User: The target is cytidine deaminase, and the binder is a 63-residue miniprotein.
Target sequence: MATTDLIDLAVETSKNAYVPYSHFPIGAVLVAKDGRLFTGVNVENASFGLTNCGERTAIFKAVSEGALEFEELIVYGQTEKPISPCGACRQVMAEFFDKDLKVTLVAKDKSTVVMTVGELLPYSFTDLK
Starting binder sequence: DLNWDEYKEYAFYYAKNEVLYEFGVNVSDEIIEQALEYYREKVEDDPEKFLRYLIYFLVVYGQ

This is the structural model for those sequences.
């Protein structure tokens, strides 16, 4: 179970989202095994394909700073029910996360659903290496 | 004021068709329903703005 502090950090992080096109802010917190935290928000673009989701922002920051081993991911959105990551974010998770890594999906009332990466991604492309 | 019951069905099929035919993205009915509920509270009496936000969400996040 994600701690209240990590959930609160995801909520606070989401306030930095750049979402003029959808008004759908996402905040993500990635916990590395070495104790570092990497935050991310969605950063939208007028060209739909150039939009970067909050989960991917956090993952790419962590990898660019040399963190490759992770404990958990927390994703917050202002939805009535916890949201699933988009397909592109699920594929990036498949590249960098162990299948048993826990993803905590947080709704606007802070209710949660916990899933593993494997449960999110039954048909990942990592099998093609 | 928008009558949600009348508008929801229109917005559902309009957005689903627009996203599929203009962007080539097939979004599940469950995701469209969630997005409709999310945007119901975000946009008052501006159906064009509502549809723009909804379509962006479905294309970018809804797959």
């Amino acid at each position: 179970m994600a701690t209240t502090d990590l959930i609160d950090l995801a909520v606070e992080t989401s306030k930095n989202a750049y979402v003029p096109y959808s008004h759908f802010p996402i905040g993500a917190v990635l916990v590395a095994k070495d104790g570092r935290l990497f935050t991310g928000v969605n950063v939208e673009n007028a060209s739909f394909g150039l939009t970067n989701c909050g989960e991917r922002t956090a993952i790419f920051k962590a990898v660019s700073e040399g963190a490759l081993e992770f404990e958990e991911l927390i994703v917050y959105g202002q939805t009535e029910k916890p949201i699933s990551p988009c397909g592109a974010c699920r594929q990036v998770m498949a590249e960098f996360f162990d299948k048993d890594l826990k993803v905590t999906l947080v709704a606007k009332d802070k209710s949660t659903v916990v899933m593993t990466v494997g449960e999110l991604l039954p048909y990942s492309f990592t099998d093609l290496k | 004021d928008l009558n949600w019951d009348e508008y929801k069905e229109y917005a559902f099929y309009y957005a689903k068709n627009e996203v599929l035919y203009e962007f080539g993205v097939n979004v599940s009915d469950e995701i469209i329903e969630q997005a409709l509920e999310y945007y119901r509270e975000k946009v008052e009496d501006d159906p064009e703005k509502f549809l723009r936000y909804l379509i962006y969400f479905l294309v970018v996040y809804g797959q």
The structures and the outcomes here all come from computer modelling, not from measurement. Round one makes a single change, Tyr38→Pro, in the binder's helix 2. How does it fare?

Reply: Predicted binding is much weaker, so the starting design remains the best design so far. In that design, binder Tyr38 hydrogen-bonds through its side chain to the backbone of target His23 and rests against target Phe24 and Gln78. With Pro38 the model finds no settled placement, so no new contacts can be read. Proline has no aromatic ring or hydroxyl to replace tyrosine's, and it tends to disrupt a helix, which probably explains the drop.

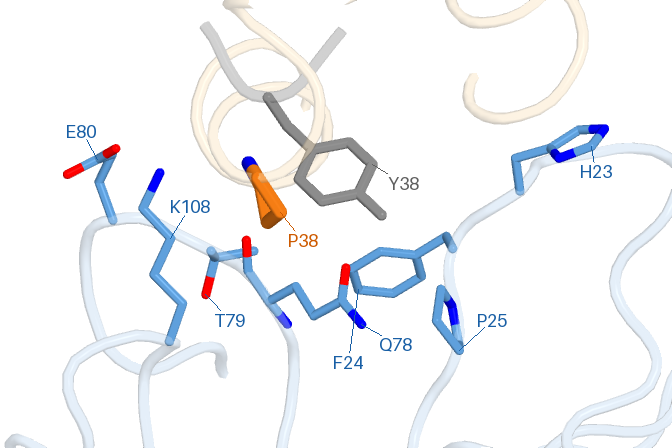
Tyr38→Pro laid onto the earlier design's pose, near target His23, Phe24 and Gln78, with the old side chain gray, the new one orange and the target's residues blue. Only one of the repeated predictions is pictured each time, with dashes for its possible hydrogen bonds; the discussion ignores those that don't recur across predictions.

User: Round two turns to helix 3, with Tyr56→Arg. What does that do?

Reply: It is predicted to be damaging, and the starting design stays in place. Tyr56 lies against target Tyr21, Ser22, Glu44 and Phe48, and its side chain hydrogen-bonds to the backbone of Asn45 and to Thr51. The arginine version has no reliable modelled position. A likely reason is that a charged, flexible chain is a poor substitute for an aromatic ring beside Phe48.

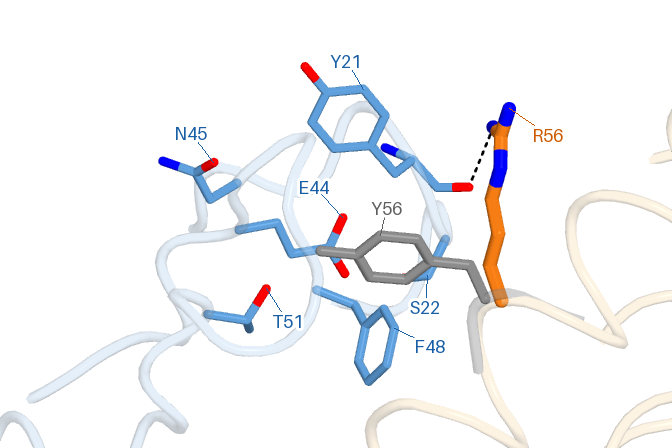
Tyr56→Arg, with target Tyr21, Glu44, Asn45, Phe48 and Thr51.

User: And Tyr39→Val, back in helix 2?

Reply: Predicted binding is much weaker, and the change is dropped. Tyr39 touches target Ser22 and hydrogen-bonds through its side chain to that residue's backbone. Valine is smaller and cannot make a side-chain hydrogen bond, which may be why the modelled complex loses its defined arrangement.

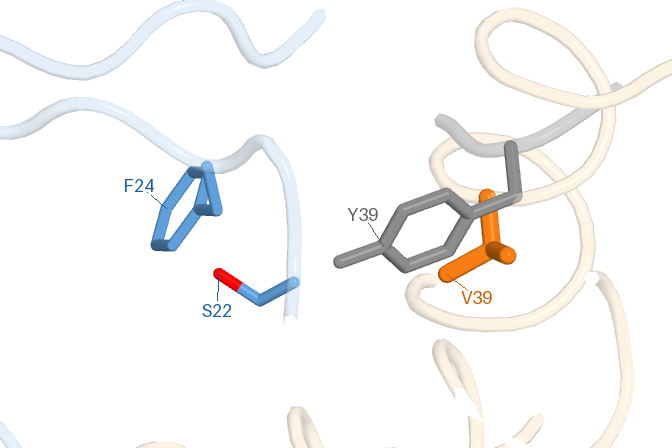
Tyr39→Val, with target Ser22 and Phe24.

User: Round four makes three changes together in helix 3: Tyr53→Glu, Val60→Ile and Tyr61→Ser. What is the result?

Reply: The set is predicted to be badly damaging, so none of it is kept. Before the changes, Tyr53 contacts target Ser22 and His23 and hydrogen-bonds to His23. Val60 sits against Phe48 and Thr51, while Tyr61 covers Phe24 and Asn42 and hydrogen-bonds to Asn42 and Glu44. Afterwards the binding position is unresolved. Losing two aromatic rings at once probably hurts, but the three effects can't be separated.

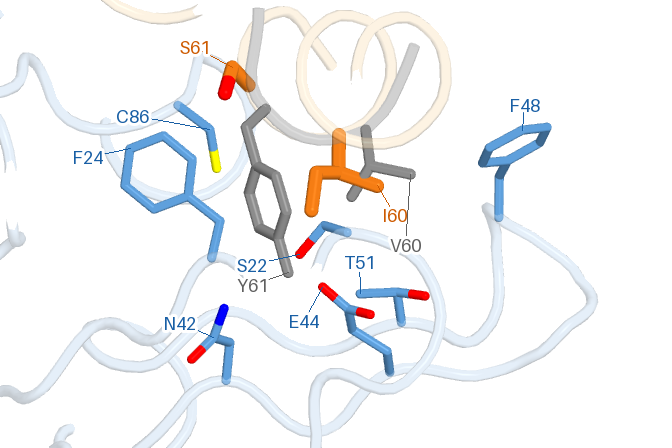
Tyr61→Ser and Val60→Ile, with target Phe24, Asn42, Glu44, Phe48 and Thr51.

User: Next come four changes: Glu41→Arg in helix 2, with Tyr56→Asn, Phe57→Arg and Val59→Ala in helix 3. How do they do?

Reply: Predicted binding is again much weaker, and the starting design still leads. Glu41 forms a salt bridge with target Lys108, although it also sits near the like-charged Glu80. Tyr56 has the contacts described in round two, Phe57 lies on Phe24, and Val59 touches Phe48. No dependable pose emerges for the variant. Arg41 would bring positive charge towards Lys108, and the other three changes remove nonpolar surface; any of these could contribute.

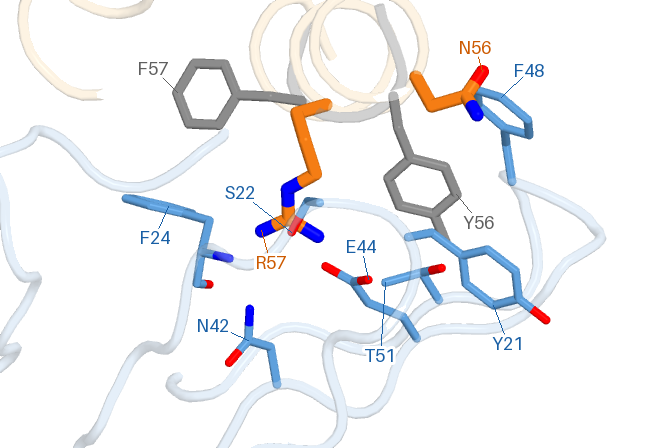
Tyr56→Asn and Phe57→Arg laid onto the earlier design's pose, near target Phe24, Asn42, Phe48 and Thr51.

User: Round six is Gln34→Leu, in helix 2. What changes?

Reply: Predicted binding is stronger, and Leu34 is carried forward. Gln34 has no lasting contact with the target, whereas Leu34 rests on target Thr79, Lys81 and Ile83. Binder Phe57 also picks up a contact with Ile83. The likely gain is a nonpolar side chain meeting a partly nonpolar patch that glutamine left unused.

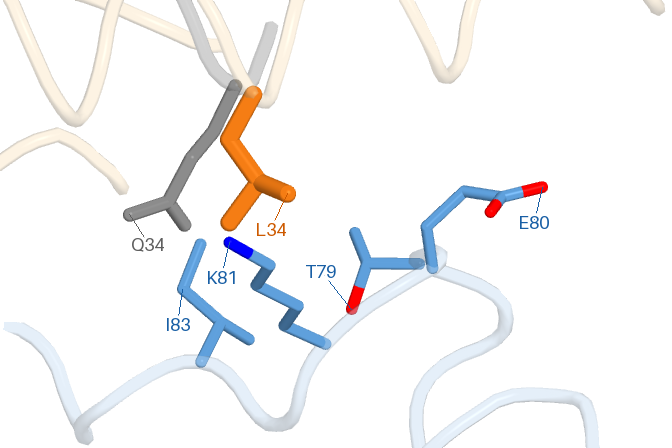
Gln34→Leu, with target Thr79, Glu80, Lys81 and Ile83.

User: With Leu34 in place, what does Tyr38→Leu do?

Reply: This one is predicted to be damaging, though less severely than proline at the same position. Tyr38 now reaches target Thr79 as well as Phe24 and Gln78, and still hydrogen-bonds to the backbone of His23. Leu38 keeps only Phe24. Leucine is nonpolar but has neither ring nor hydroxyl, which fits the loss. Tyr38 stays.

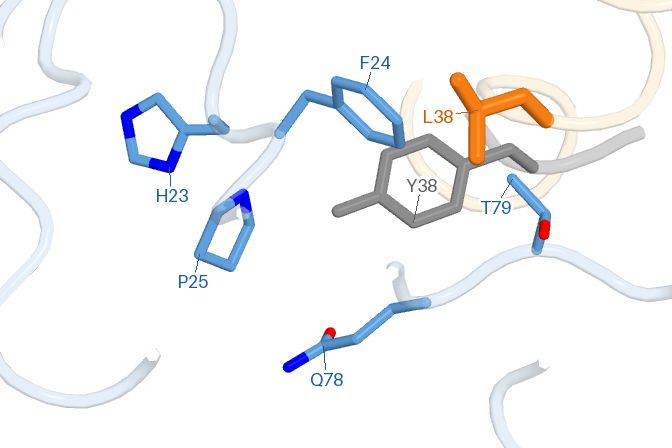
Tyr38→Leu, with target His23, Phe24, Gln78 and Thr79.

User: Round eight combines Glu18→Leu in helix 1, Lys42→Leu in helix 2 and Pro47→Lys in helix 3. What is the outcome?

Reply: Together they are predicted to be advantageous, and all three join the best design so far. The contacts don't explain why. Residues 18 and 47 have no steady contact with the target before or after. Lys42 only grazes target Gln78, and Leu42 only grazes His23. Leu34 and Tyr38 even lose their contacts with Thr79. The benefit may lie within the binder itself, and no single change can be credited.

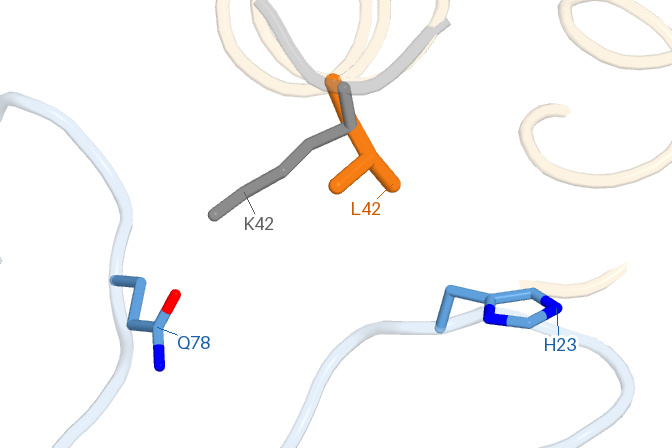
Lys42→Leu, with target His23 and Gln78.

User: What about Arg52→Lys, in helix 3?

Reply: It is predicted to be tolerated, with essentially no difference, so Arg52 is retained. Neither side chain meets the target, and both carry a positive charge. Binder Tyr61 loses its contact with target Phe24 in this model, without a visible penalty.

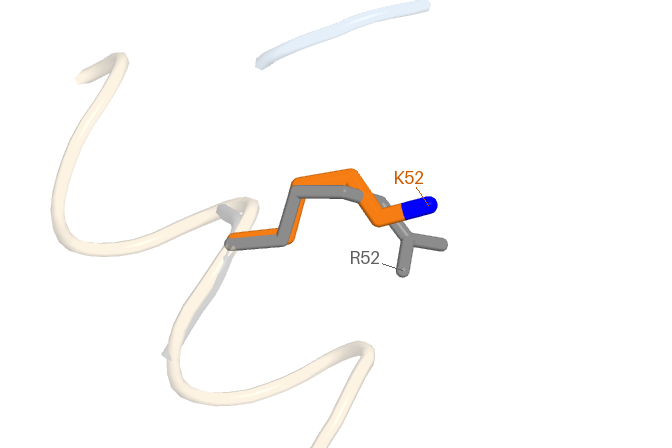
Arg52→Lys, with no target residue close enough to be drawn.

User: Round ten has four changes: Phe23→Tyr in helix 1, Tyr38→Phe in helix 2, Val59→Ile in helix 3 and Gln63→Phe at the chain's end. How does the set do?

Reply: Predicted binding is weaker, and the set is set aside. Tyr23 and Ile59 both keep their predecessors' contact with target Phe48. Phe38 touches His23, Phe24 and Gln78 but loses the hydrogen bond to the backbone of His23. Phe63 settles on Gly87 and Ala88, with a backbone-to-backbone hydrogen bond to Gly87. Elsewhere, Ile31 gains Ile83, and Tyr61 exchanges Phe24 for Glu44. The missing hydroxyl at position 38 is a plausible cause, but not an isolated one.

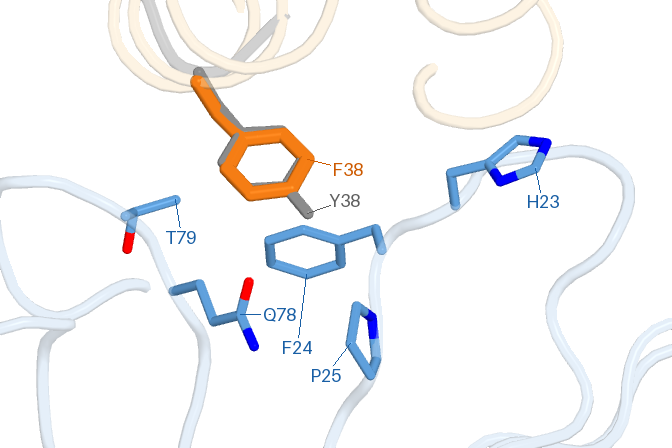
Tyr38→Phe, with target His23, Phe24, Gln78 and Thr79.

User: Then Ile31→Val, Leu34→Tyr and Glu41→Ala in helix 2, plus Tyr56→Phe in helix 3?

Reply: The group is predicted to be damaging, and the best design so far is unchanged. Val31 gains target Phe125 and Thr126. Tyr34 gives up Lys81 for Thr79, Phe125 and Thr126. Against that, Ala41 loses the salt bridge with Lys108, and Phe56 keeps its neighbors but loses the hydrogen bonds to Thr51 and the backbone of Asn45. Tyr38 also loses Gln78. The lost polar contacts may outweigh the added nonpolar ones.

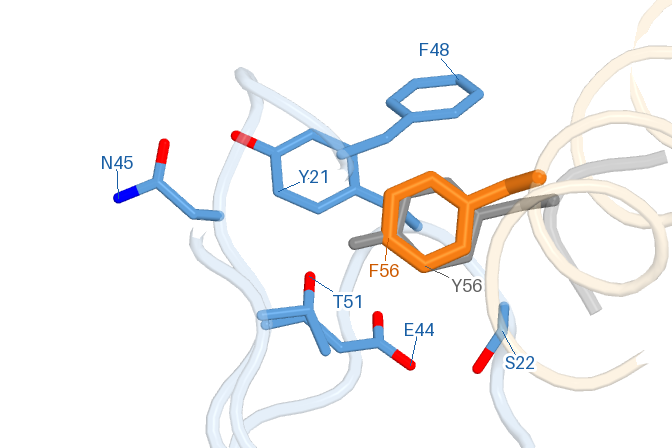
Tyr56→Phe, with target Tyr21, Glu44, Asn45, Phe48 and Thr51.

User: Round twelve makes Glu41→Lys in helix 2, Tyr53→Asn in helix 3 and Gln63→Leu at the end. What happens?

Reply: Predicted binding is weaker, so these changes are not adopted. Lys41 has no steady contact, and the salt bridge with target Lys108 disappears, as expected when both residues are positive. Asn53 still hydrogen-bonds to His23 but now touches Ser22 in place of His23's side. Leu63 makes only light contact with Pro85, Cys86, Gly87 and Arg90, much as Gln63 did with the first three. Ile31 gains Ile83. The shares of blame remain unknown.

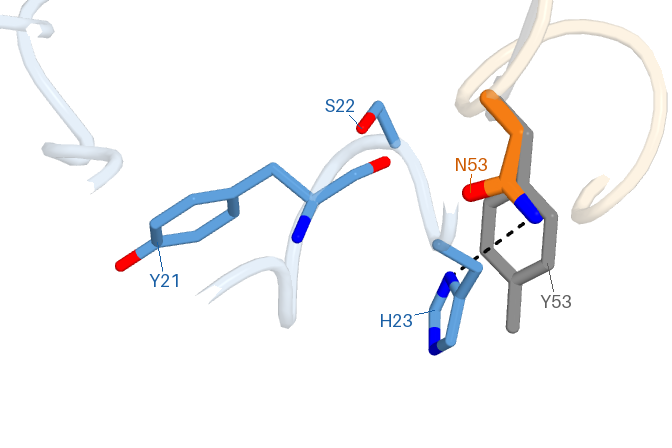
Tyr53→Asn, with target Tyr21, Ser22 and His23.

User: Now Tyr7→Phe, Lys8→Arg and Leu20→Arg in helix 1, with Glu44→Pro in the loop after helix 2. What is predicted?

Reply: Predicted binding is stronger, and all four changes are carried forward. None of these positions has a steady contact with the target, before or after, so the interface doesn't account for the gain. An indirect effect on the binder's own fold is possible, but the model doesn't show which change matters.

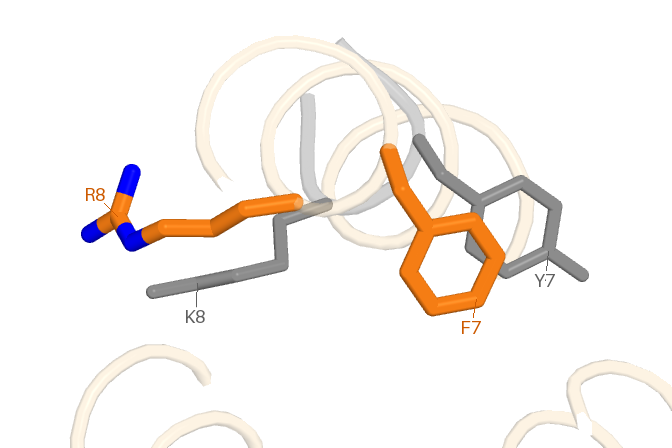
Tyr7→Phe and Lys8→Arg, with no target residue close enough to be drawn.

User: What does Glu30→Asp do, in helix 2?

Reply: Almost nothing: it is predicted to be tolerated, and Glu30 stays. Neither residue contacts the target. Both are acidic and differ only in length, which is consistent with the flat result.

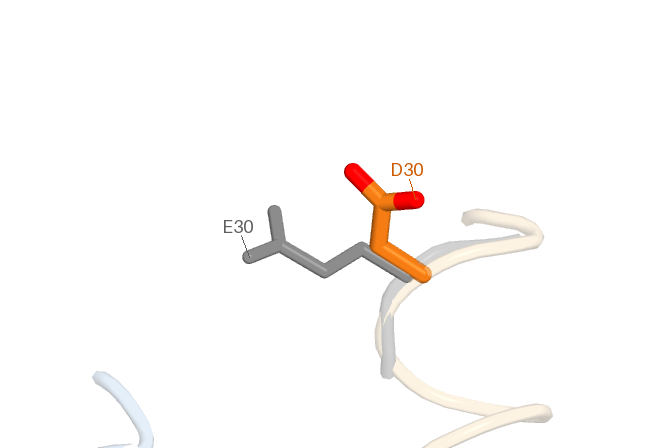
Glu30→Asp, with no target residue close enough to be drawn.

User: Round fifteen combines Phe7→Tyr in helix 1 with Glu30→Asp, Leu34→Glu and Leu42→Glu in helix 2. How does that turn out?

Reply: Predicted binding is much weaker, and the whole set is dropped, even though some contacts increase. Glu34 touches target Thr79 and Ile83 and hydrogen-bonds to the backbone of Lys81. Glu42 contacts and hydrogen-bonds to His23. Tyr53 gains Tyr21, while Tyr61 loses Cys53. Asp30 was harmless alone, so suspicion falls on the others. Placing acidic groups where leucines sat may be costly, but the contacts alone don't show it.

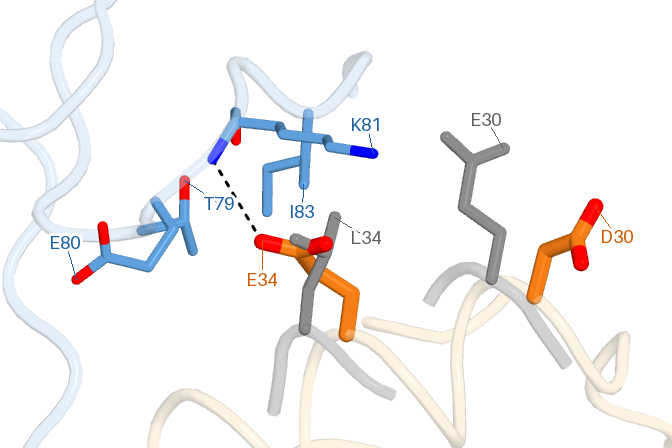
Leu34→Glu and Glu30→Asp, with target Thr79, Glu80, Lys81 and Ile83.

User: And Phe23→Leu in helix 1, Glu41→Gln in helix 2 and Tyr61→Trp in helix 3?

Reply: Together they are predicted to be damaging, so the best design so far holds. Leu23 loses target Phe48. Gln41 has only a faint contact with Glu80 and no salt bridge with Lys108. Trp61 leaves Phe24, Asn42, Cys53 and Glu44 for Pro85 and Cys86, with a side-chain hydrogen bond to the backbone of Ser84 and a backbone-to-backbone one with Gly87. Tryptophan is aromatic but larger, and it doesn't reproduce tyrosine's polar contacts here.

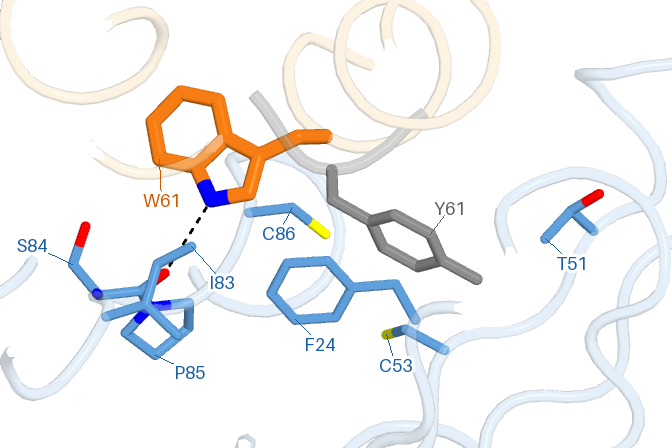
Tyr61→Trp, with target Phe24, Cys53, Ser84, Pro85 and Cys86.

User: Round seventeen brings Tyr38→Arg and Glu41→Met in helix 2 and Phe57→Gln in helix 3. What is the verdict?

Reply: Predicted binding is much weaker, and nothing is kept. The changes put at risk Tyr38's contacts with target His23, Phe24 and Gln78, Glu41's salt bridge with Lys108, and Phe57's contacts with Phe24 and Ile83. The variant's placement is too uncertain to show what replaces them. Losing two aromatic residues near Phe24 probably contributes.

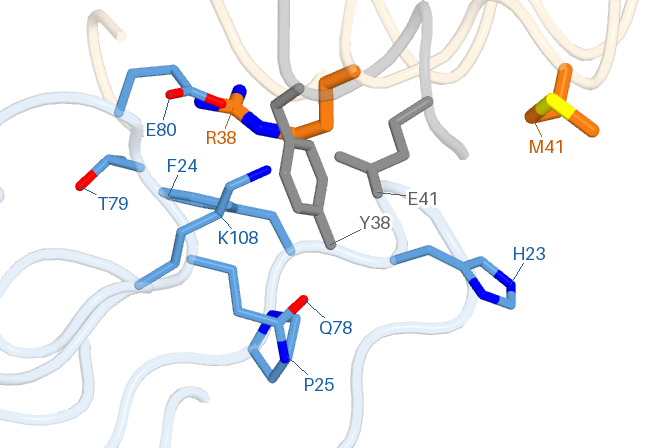
Tyr38→Arg and Glu41→Met, with target His23, Phe24, Gln78, Glu80 and Lys108.

User: What of Leu34→Ala, Glu41→Asp and Leu42→Phe in helix 2, together with Phe57→Pro in helix 3?

Reply: This combination is predicted to be severely damaging, and it is rejected. Ala34 loses target Lys81, and Asp41, though still acidic, no longer reaches Lys108. Phe42 gains a firmer contact with His23. Pro57 trades Phe24 and Ile83 for Ser22. Tyr61 gains Thr51, while Tyr53 loses Ser22. Proline within a helix is a likely problem, but the shorter side chains at 34 and 41 may also matter.

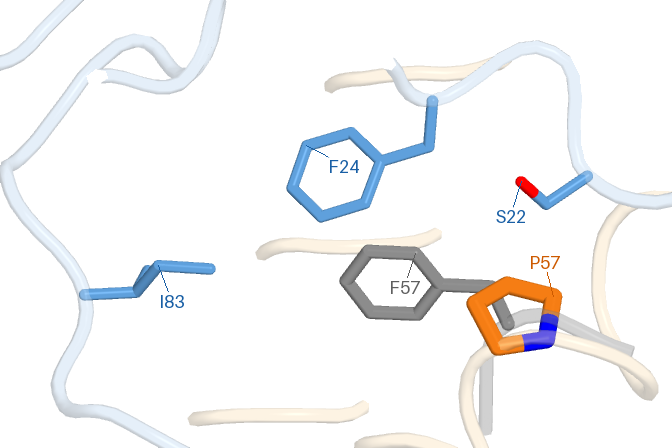
Phe57→Pro, with target Ser22, Phe24 and Ile83.

User: And Leu42→Ile, on its own in helix 2?

Reply: Predicted binding is about the same, so Leu42 remains. Ile42 sits more firmly on target His23 than Leu42 does, yet this brings no clear advantage. The two side chains are similar in size and equally nonpolar, which fits the neutral result.

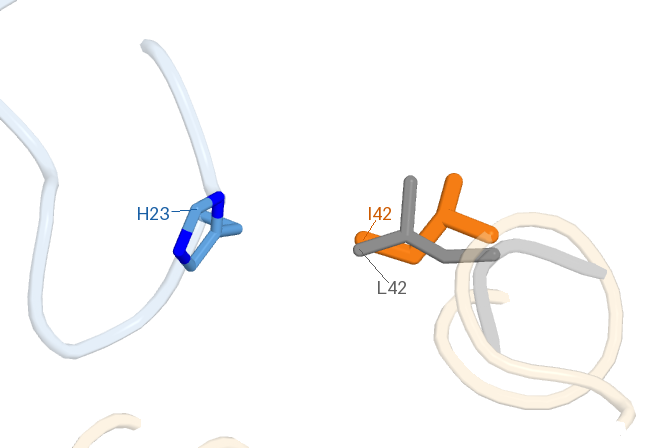
Leu42→Ile, with target His23.

User: Which design comes out on top, and how does it compare with the start?

Reply: The best overall is the design from round thirteen, with much stronger predicted binding than the start. It carries Phe7, Arg8, Leu18, Arg20, Leu34, Leu42, Pro44 and Lys47.
Final binder sequence: DLNWDEFREYAFYYAKNLVRYEFGVNVSDEIIELALEYYRELVPDDKEKFLRYLIYFLVVYGQ

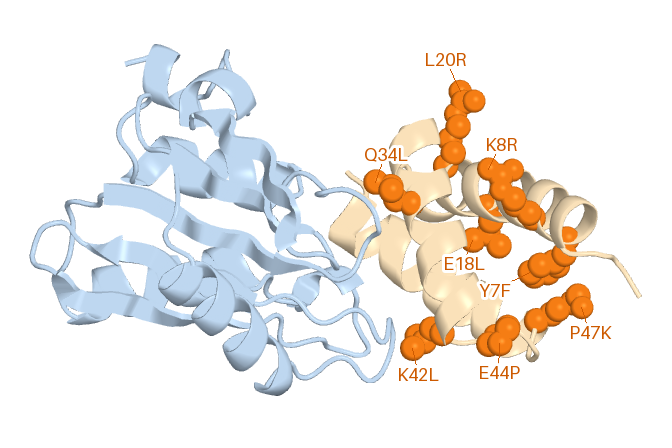
The whole final complex, with the target pale blue, the binder pale orange and the side chains that differ from the start shown as orange spheres.

User: What does this target want from a binder?

Reply: The predictions favor a tyrosine-rich face on helices 2 and 3. Tyr38 and Tyr39 reach the backbones of target His23 and Ser22, and every replacement tried at either position accompanies a loss. At 38, single changes to proline and leucine both weaken predicted binding. Tyr56 pairs an aromatic surface for Phe48 with hydrogen bonds to Thr51 and the backbone of Asn45; arginine fails there alone. Tyr53 and Tyr61 also look worth keeping, though they were tested only in combinations.

Around these, the predictions favor nonpolar side chains: Phe23, Val59 and Val60 towards Phe48, and Phe57 towards Phe24 and Ile83. The evidence there is again from combinations. Leu34 is the clearest single gain, on the patch around Lys81. Position 42 accepts leucine or isoleucine equally well. Glu41 seems useful for its salt bridge with Lys108, since all six replacements lose or endanger it, but none was tested alone.

What to avoid is proline within the contacting helices, charge in place of the key aromatic residues, and probably acid at 34 or 42. More contacts don't guarantee a better prediction. Changes away from the interface can also help, as two combined sets suggest, though which of their members matter remains open.